Researcher: The target is an actinomycete protein containing the N-terminal domain of a PadR transcription regulator. Its site combines a largely nonpolar helical patch with neighbouring charged strands, and the binder is a nanobody.

Target sequence: MVGDMTIPLAPPSFWILTALASHRRHGYEILQVAATASDGRVSLKVPTLYAALERLEANGSIRADGEEIVNGRARRYFVITDEGAARLSEEVDSMEQAARAARAQLTTHKSAFAFTPAALA

Starting nanobody: QVQLQESGGGLVQPGGSLRLSCAASGRTDDKVIMGWFRQAPGKGREFVASIFSPLGMIDYTDSVKGRFTISRDNAKNTMYLQMNNLKPEDTATYYCARDSEGKFKRGEEYFDHWGQGTQVTVSS

Modeller: Numbering is sequential along each chain, with no antibody scheme. Every structure and binding outcome here is computed rather than measured. Initially, the binder's CDR2 loop and parts of CDR1 and CDR3 cover target Y28, V46, L49, Y50 and L53, while binder S53 and I58 reach target R73.

Researcher: The first trial is L55V+G102D+K103R. Is that a predicted upgrade or downgrade for binding?

Modeller: A large downgrade. In CDR2, L55 nestles against target L49, Y50, L53 and F78. In CDR3, G102 makes a backbone hydrogen bond with target V46, while K103 only grazes the target. The variant has no dependable placement. Shortening the leucine or crowding the glycine's position could each be responsible.

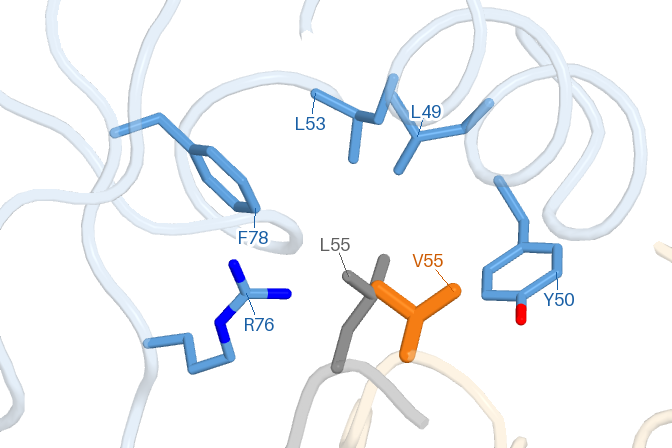
L55V beside target L49, Y50, L53 and F78, with the old side chain gray, the new one orange and target residues blue. Dashes in these pictures mark polar contacts in a single prediction; some don't hold up in repeat predictions, and the text doesn't count them.

Researcher: How do you rate L55K+F104W, again on the starting design?

Modeller: Most likely very harmful to predicted binding. Lysine brings charge to the leucine's greasy patch, and tryptophan adds bulk where CDR3's F104 meets target Y28 and V46. Either could explain why no reliable complex emerges.

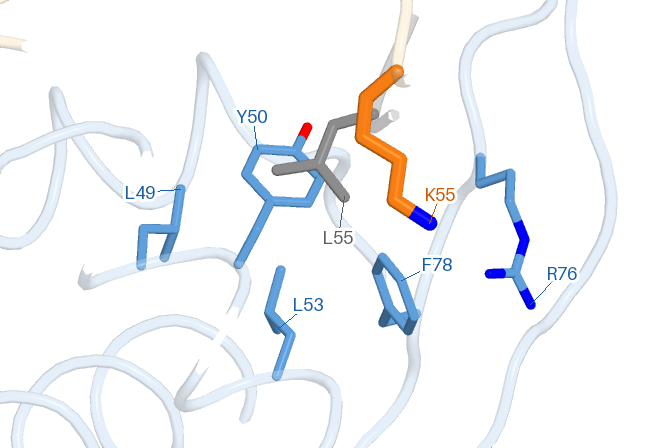
L55K with target L49, Y50, L53 and F78.

Researcher: Does predicted binding drop with G56R?

Modeller: No, it holds about steady. This CDR2 glycine only skims target R73, A74 and R75. Arginine gains a salt bridge with target E67, but lies near positive target R76, and framework Y60 loses contact with target N71. These may cancel out. The starting design stays.

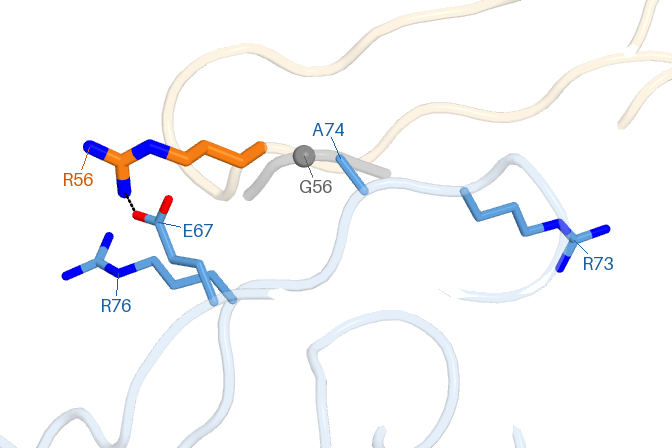
G56R with target E67, R73, A74 and R76.

Researcher: Is the interaction likely to be reinforced by G56R+I58F+K103Y?

Modeller: Yes, it is predicted to strengthen, making this the best design so far. R56 bridges to target E67 and rests against A74 and R76. F58 keeps the isoleucine's contact with target R73, and Y103 lies against target K45, which the lysine only brushed. Aromatic rings suit these long, positive side chains. Since G56R alone changes little, the other swaps probably contribute, though their shares are unknown.

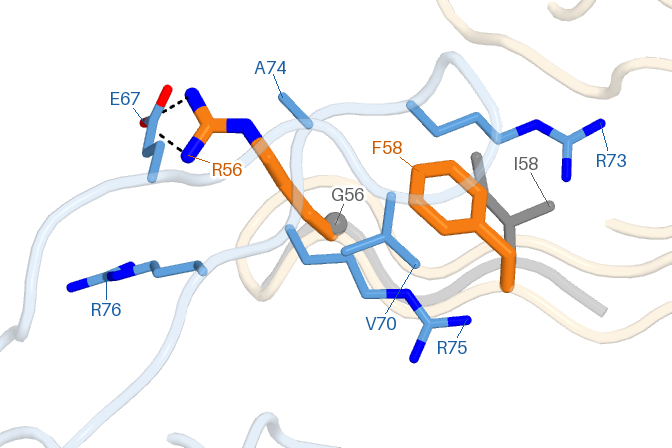
G56R and I58F with target E67, R73, A74 and R76.

Researcher: My colleague thinks L55D+K105D binds more poorly than the best design so far. Do the predictions agree?

Modeller: Yes, predicted binding is far poorer, with no trustworthy arrangement. CDR3's K105 only grazes target S43, so the likelier cause is exchanging L55 for a short, charged side chain amid nonpolar neighbours.

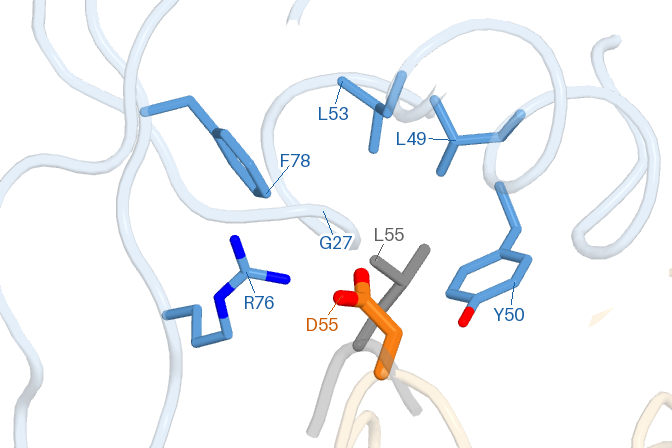
L55D with target L49, Y50, L53 and F78.

Researcher: Is L55G+F58M+F104M an upgrade or a downgrade?

Modeller: A steep predicted downgrade. Glycine removes the side chain from the leucine's patch, and flexible methionines replace the rings against target R73 and against Y28 and V46. The binder finds no convincing position, plausibly because several contacts suffer together.

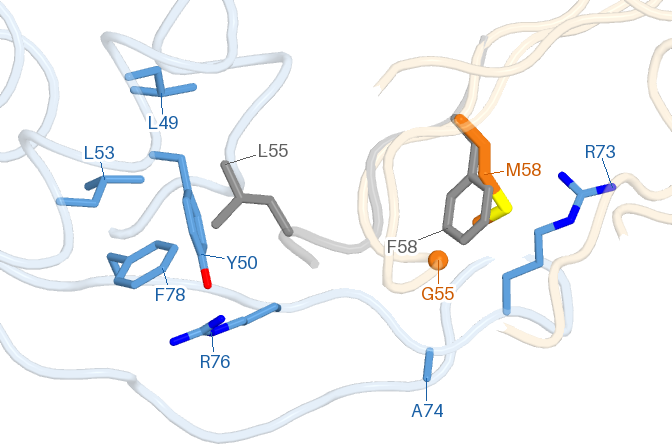
L55G and F58M, laid onto the earlier design's pose, with target L49, Y50, L53 and R73.

Researcher: Rate I33V+R56I+F58Q.

Modeller: Most likely neutral for predicted binding, so it isn't kept. In CDR1, valine loosens the isoleucine's contact with target V46. I56 loses the salt bridge but lies along target E67, A74, R75 and R76, and Q58 only skims R73 and A74. The bridge and ring seem dispensable in this combination, though gains could be masking losses.

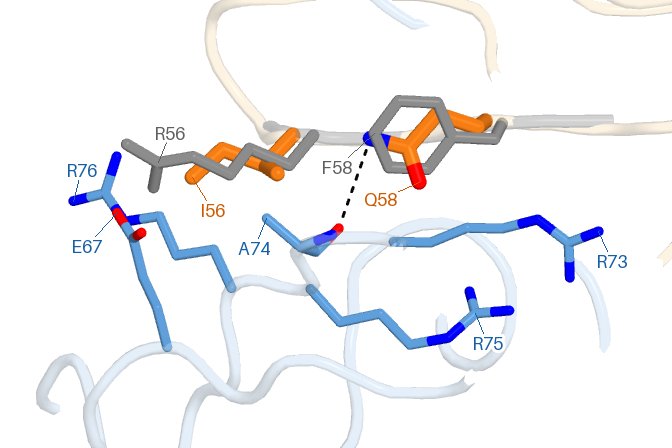
R56I and F58Q with target E67, R73, A74, R75 and R76.

Researcher: Judge R56F+M57Q: does binding drop?

Modeller: Yes, the prediction drops sharply, leaving no credible complex. Phenylalanine cannot keep the bridge to target E67, and glutamine puts a polar amide where CDR2's M57 covers target G27 and Y28. Position 56 has already accepted very different residues, so I suspect the methionine's loss more.

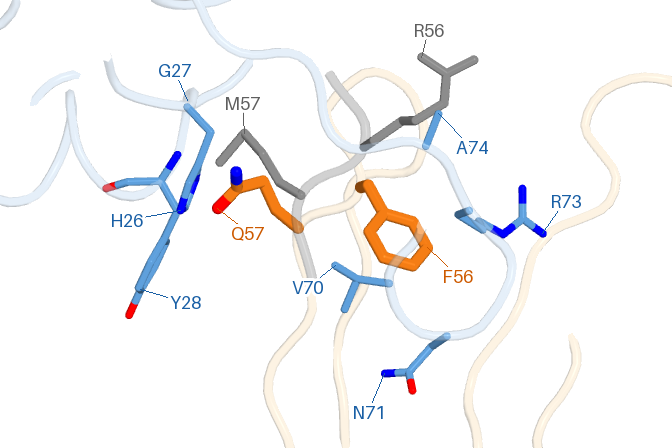
R56F and M57Q with target G27, Y28, R73 and A74.

Researcher: Is L55W+R56I+F58Y likely to reinforce the interaction?

Modeller: No, it is predicted to undermine it badly, and the placement becomes unreliable. R56I appears in an earlier neutral combination, and tyrosine keeps a ring at the position facing target R73. That points tentatively to tryptophan being too large for the leucine's space.

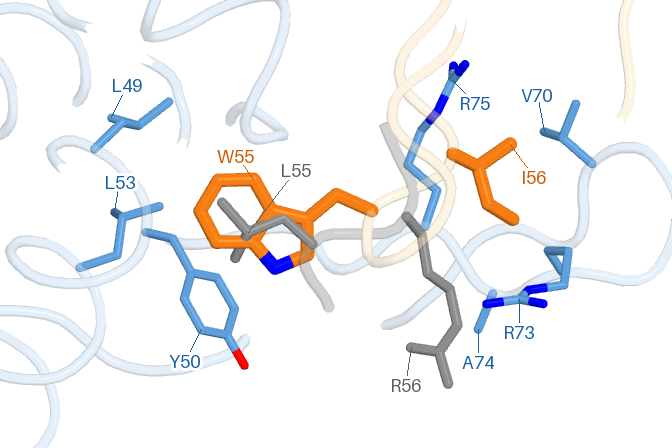
L55W and R56I with target L49, Y50, L53, R73 and A74.

Researcher: Is my colleague right to expect poorer binding from L55F+F58V?

Modeller: Yes, much poorer in the prediction, with no well-defined fit. Valine offers target R73 less surface than the ring did. Phenylalanine keeps position 55 nonpolar, so if that swap is responsible, the patch around target L49, Y50 and L53 needs the right shape as well.

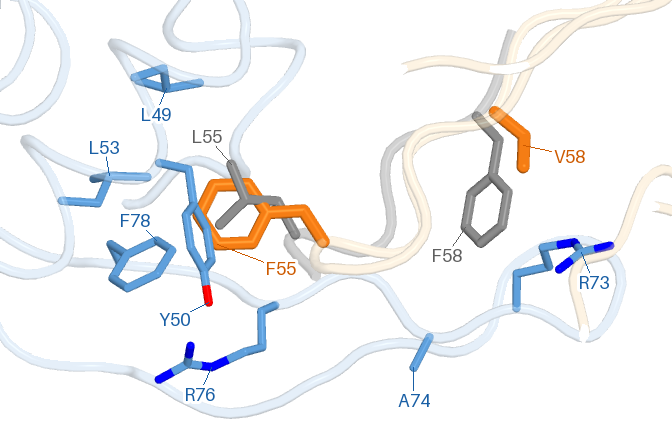
L55F and F58V with target L49, Y50, L53 and R73.

Researcher: Upgrade or downgrade for D59E?

Modeller: Neither; it is a predicted sideways move and isn't kept. This CDR2 aspartate just reaches target Y28. The longer glutamate settles against the ring with the same charge, but the added contact apparently brings little.

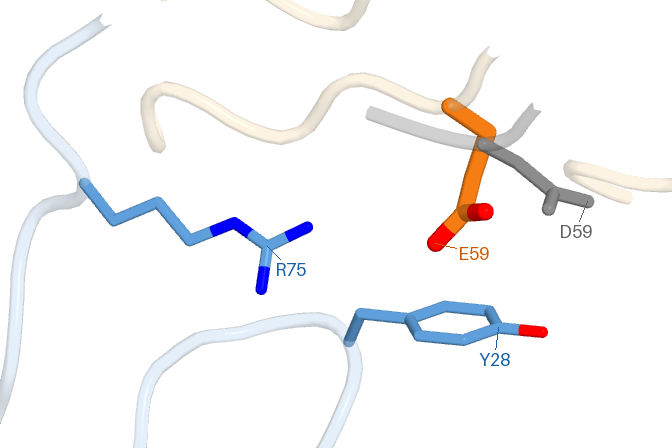
D59E with target Y28 and R75.

Researcher: How does F52Y rate?

Modeller: Neutral, most likely, for predicted binding. CDR2's F52 touches target V46 and Y50, whereas tyrosine keeps only V46. Binder M57 gains target L49, and D59 hydrogen-bonds to target Y28. However, binder K31 leaves target Y50, L55 leaves F78, and P54 loses a backbone hydrogen bond to R76. The hydroxyl seems to reshuffle contacts without benefit, so F52 stays.

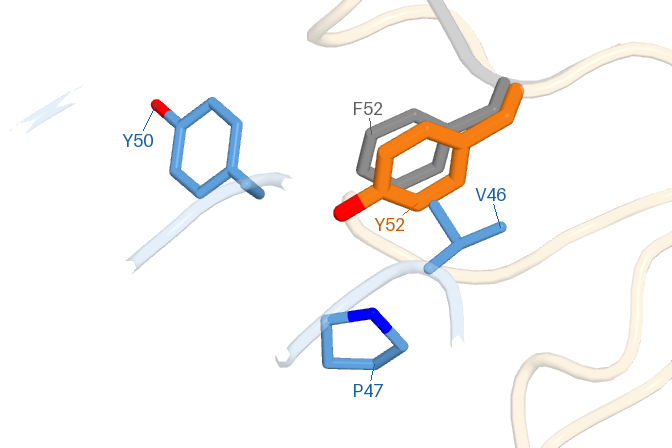
F52Y with target V46, P47 and Y50.

Researcher: Does binding drop with I33V alone?

Modeller: No, predicted binding climbs, and this becomes the best design so far. Like isoleucine, valine contacts target V46. Binder M57 gains target L49 and D59 hydrogen-bonds to target Y28, while L55 loses target F78. The smaller side chain may let the loops settle differently, but the neutral F52Y shows those shifts too, so they don't fully explain the gain.

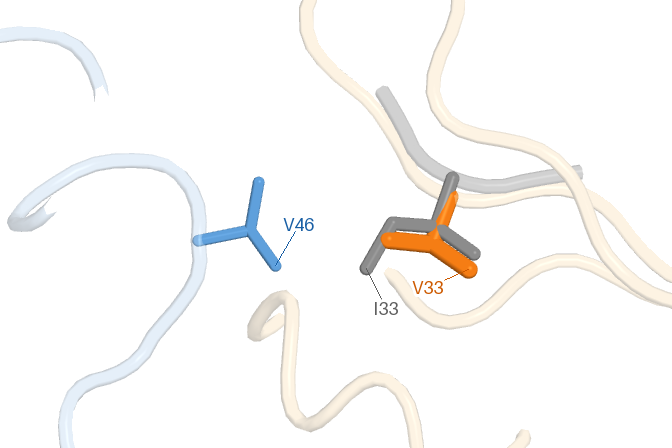
I33V with target V46.

Researcher: Would D59L+Y103F+F104I reinforce the interaction?

Modeller: No, it is expected to weaken it greatly. L59 still touches target Y28 but cannot hydrogen-bond to it. F103 keeps target K45 and adds S43. I104 retains only target V46, losing the ring's contacts with Y28 and L31. The CDR2 backbone also trades a hydrogen bond to target R76 for one to R75. A looser hold on Y28 is a plausible cause.

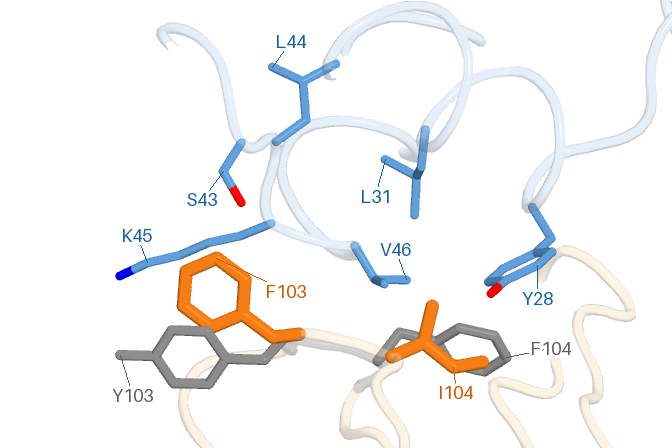
F104I and Y103F with target Y28, L31, S43, K45 and V46.

Researcher: My colleague expects D59E+R106P to bind more poorly than the best design so far. Is that so?

Modeller: No, it is predicted to bind more strongly and takes over that place. E59 gives up the hydrogen bond to target Y28 but stays against the ring and forms a salt bridge with target R75. Binder F58 gains target A74 and a backbone hydrogen bond to R75, while P54 loses its bond to R76 and M57 leaves L31. Neither residue at CDR3 position 106 steadily touches the target, though proline might stiffen the loop. D59E was neutral before V33 was adopted, so neither swap can take sole credit.

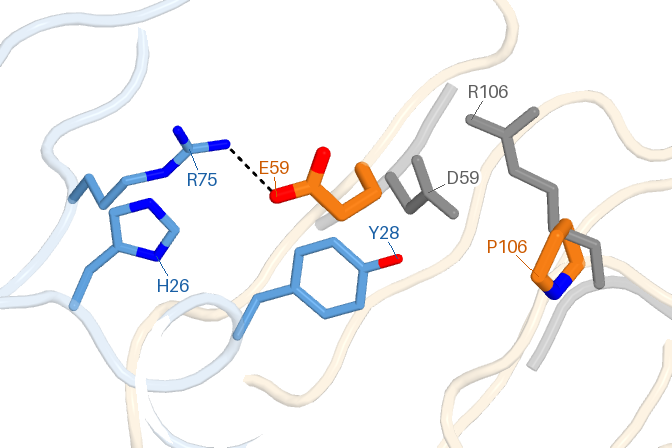
D59E and R106P with target H26, Y28 and R75.

Researcher: Is L55Y+F104L an upgrade or a downgrade?

Modeller: A major predicted downgrade, with no dependable binding position. Tyrosine adds bulk and a hydroxyl where L55 meets target L49, Y50 and L53, while position 104 loses its ring against target Y28 and V46. Either change could spoil the fit.

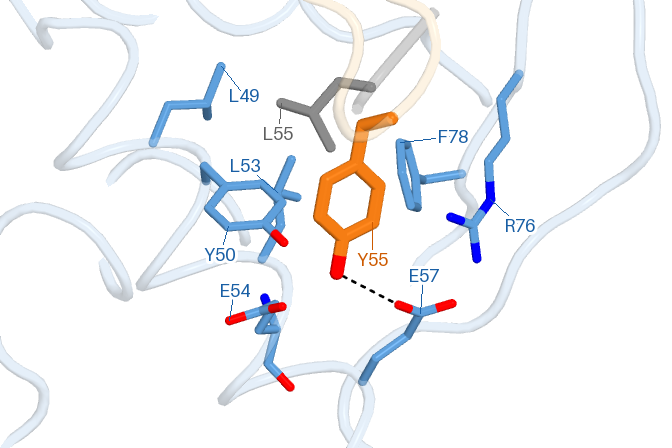
L55Y with target L49, Y50, L53 and F78.

Researcher: Rate M57H+G102F.

Modeller: Very harmful to predicted binding, most likely, so it is dropped. Histidine is stiffer and more polar than the methionine lying across target G27, Y28 and L49. Phenylalanine may crowd the close backbone approach to target V46. With no reliable structure, both explanations remain guesses.

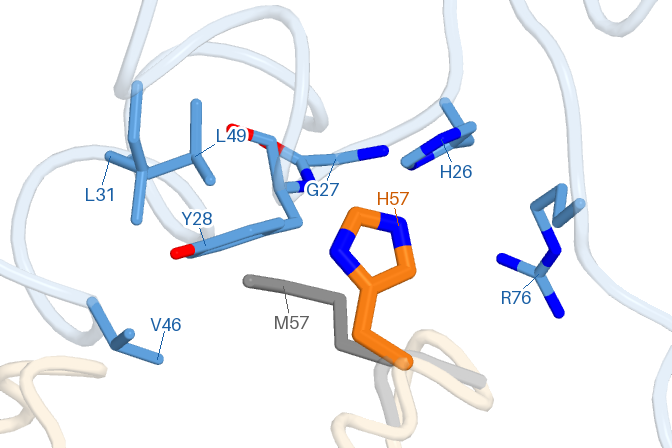
M57H, laid onto the earlier design's pose, with target G27, Y28, V46 and L49.

Researcher: Which design is best overall?

Modeller: The one carrying I33V+G56R+I58F+D59E+K103Y+R106P. Its predicted binding is far better than the starting design's, with moderate confidence in the interface.

Final nanobody: QVQLQESGGGLVQPGGSLRLSCAASGRTDDKVVMGWFRQAPGKGREFVASIFSPLRMFEYTDSVKGRFTISRDNAKNTMYLQMNNLKPEDTATYYCARDSEGYFKPGEEYFDHWGQGTQVTVSS

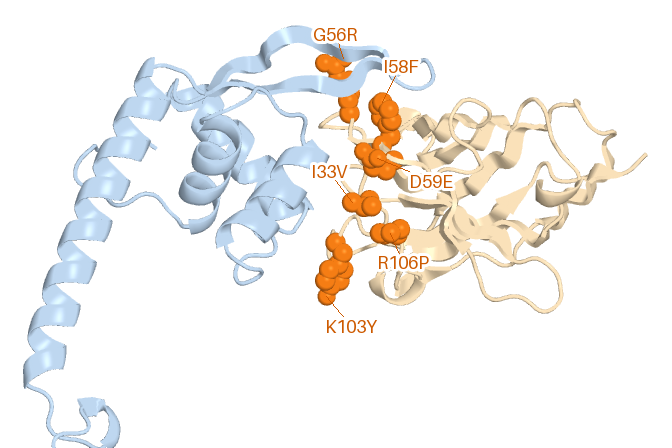
The final complex, with the target pale blue, the binder pale orange and side chains that differ from the start as orange spheres.

Researcher: What does this target want from a binder?

Modeller: The predictions favor a closely fitted nonpolar core: binder L55 against target L49, Y50 and L53, M57 across G27 and Y28, and F104 against Y28 and V46. Target V46 also takes a backbone hydrogen bond from binder G102 and contact from the small V33, while position 52 accepts phenylalanine or tyrosine.

Around that core, they favor binder F58 along target R73, Y103 and E101 at target K45, and salt bridges from E59 to target R75 and R56 to target E67. Positions 56 and 58 allow some variety, and an added salt bridge alone need not help.

Avoid changing size, shape or polarity at binder positions 55, 57, 102 and 104. Every variant altering one is predicted to bind far worse, although each also carries other swaps, so their individual importance remains an inference.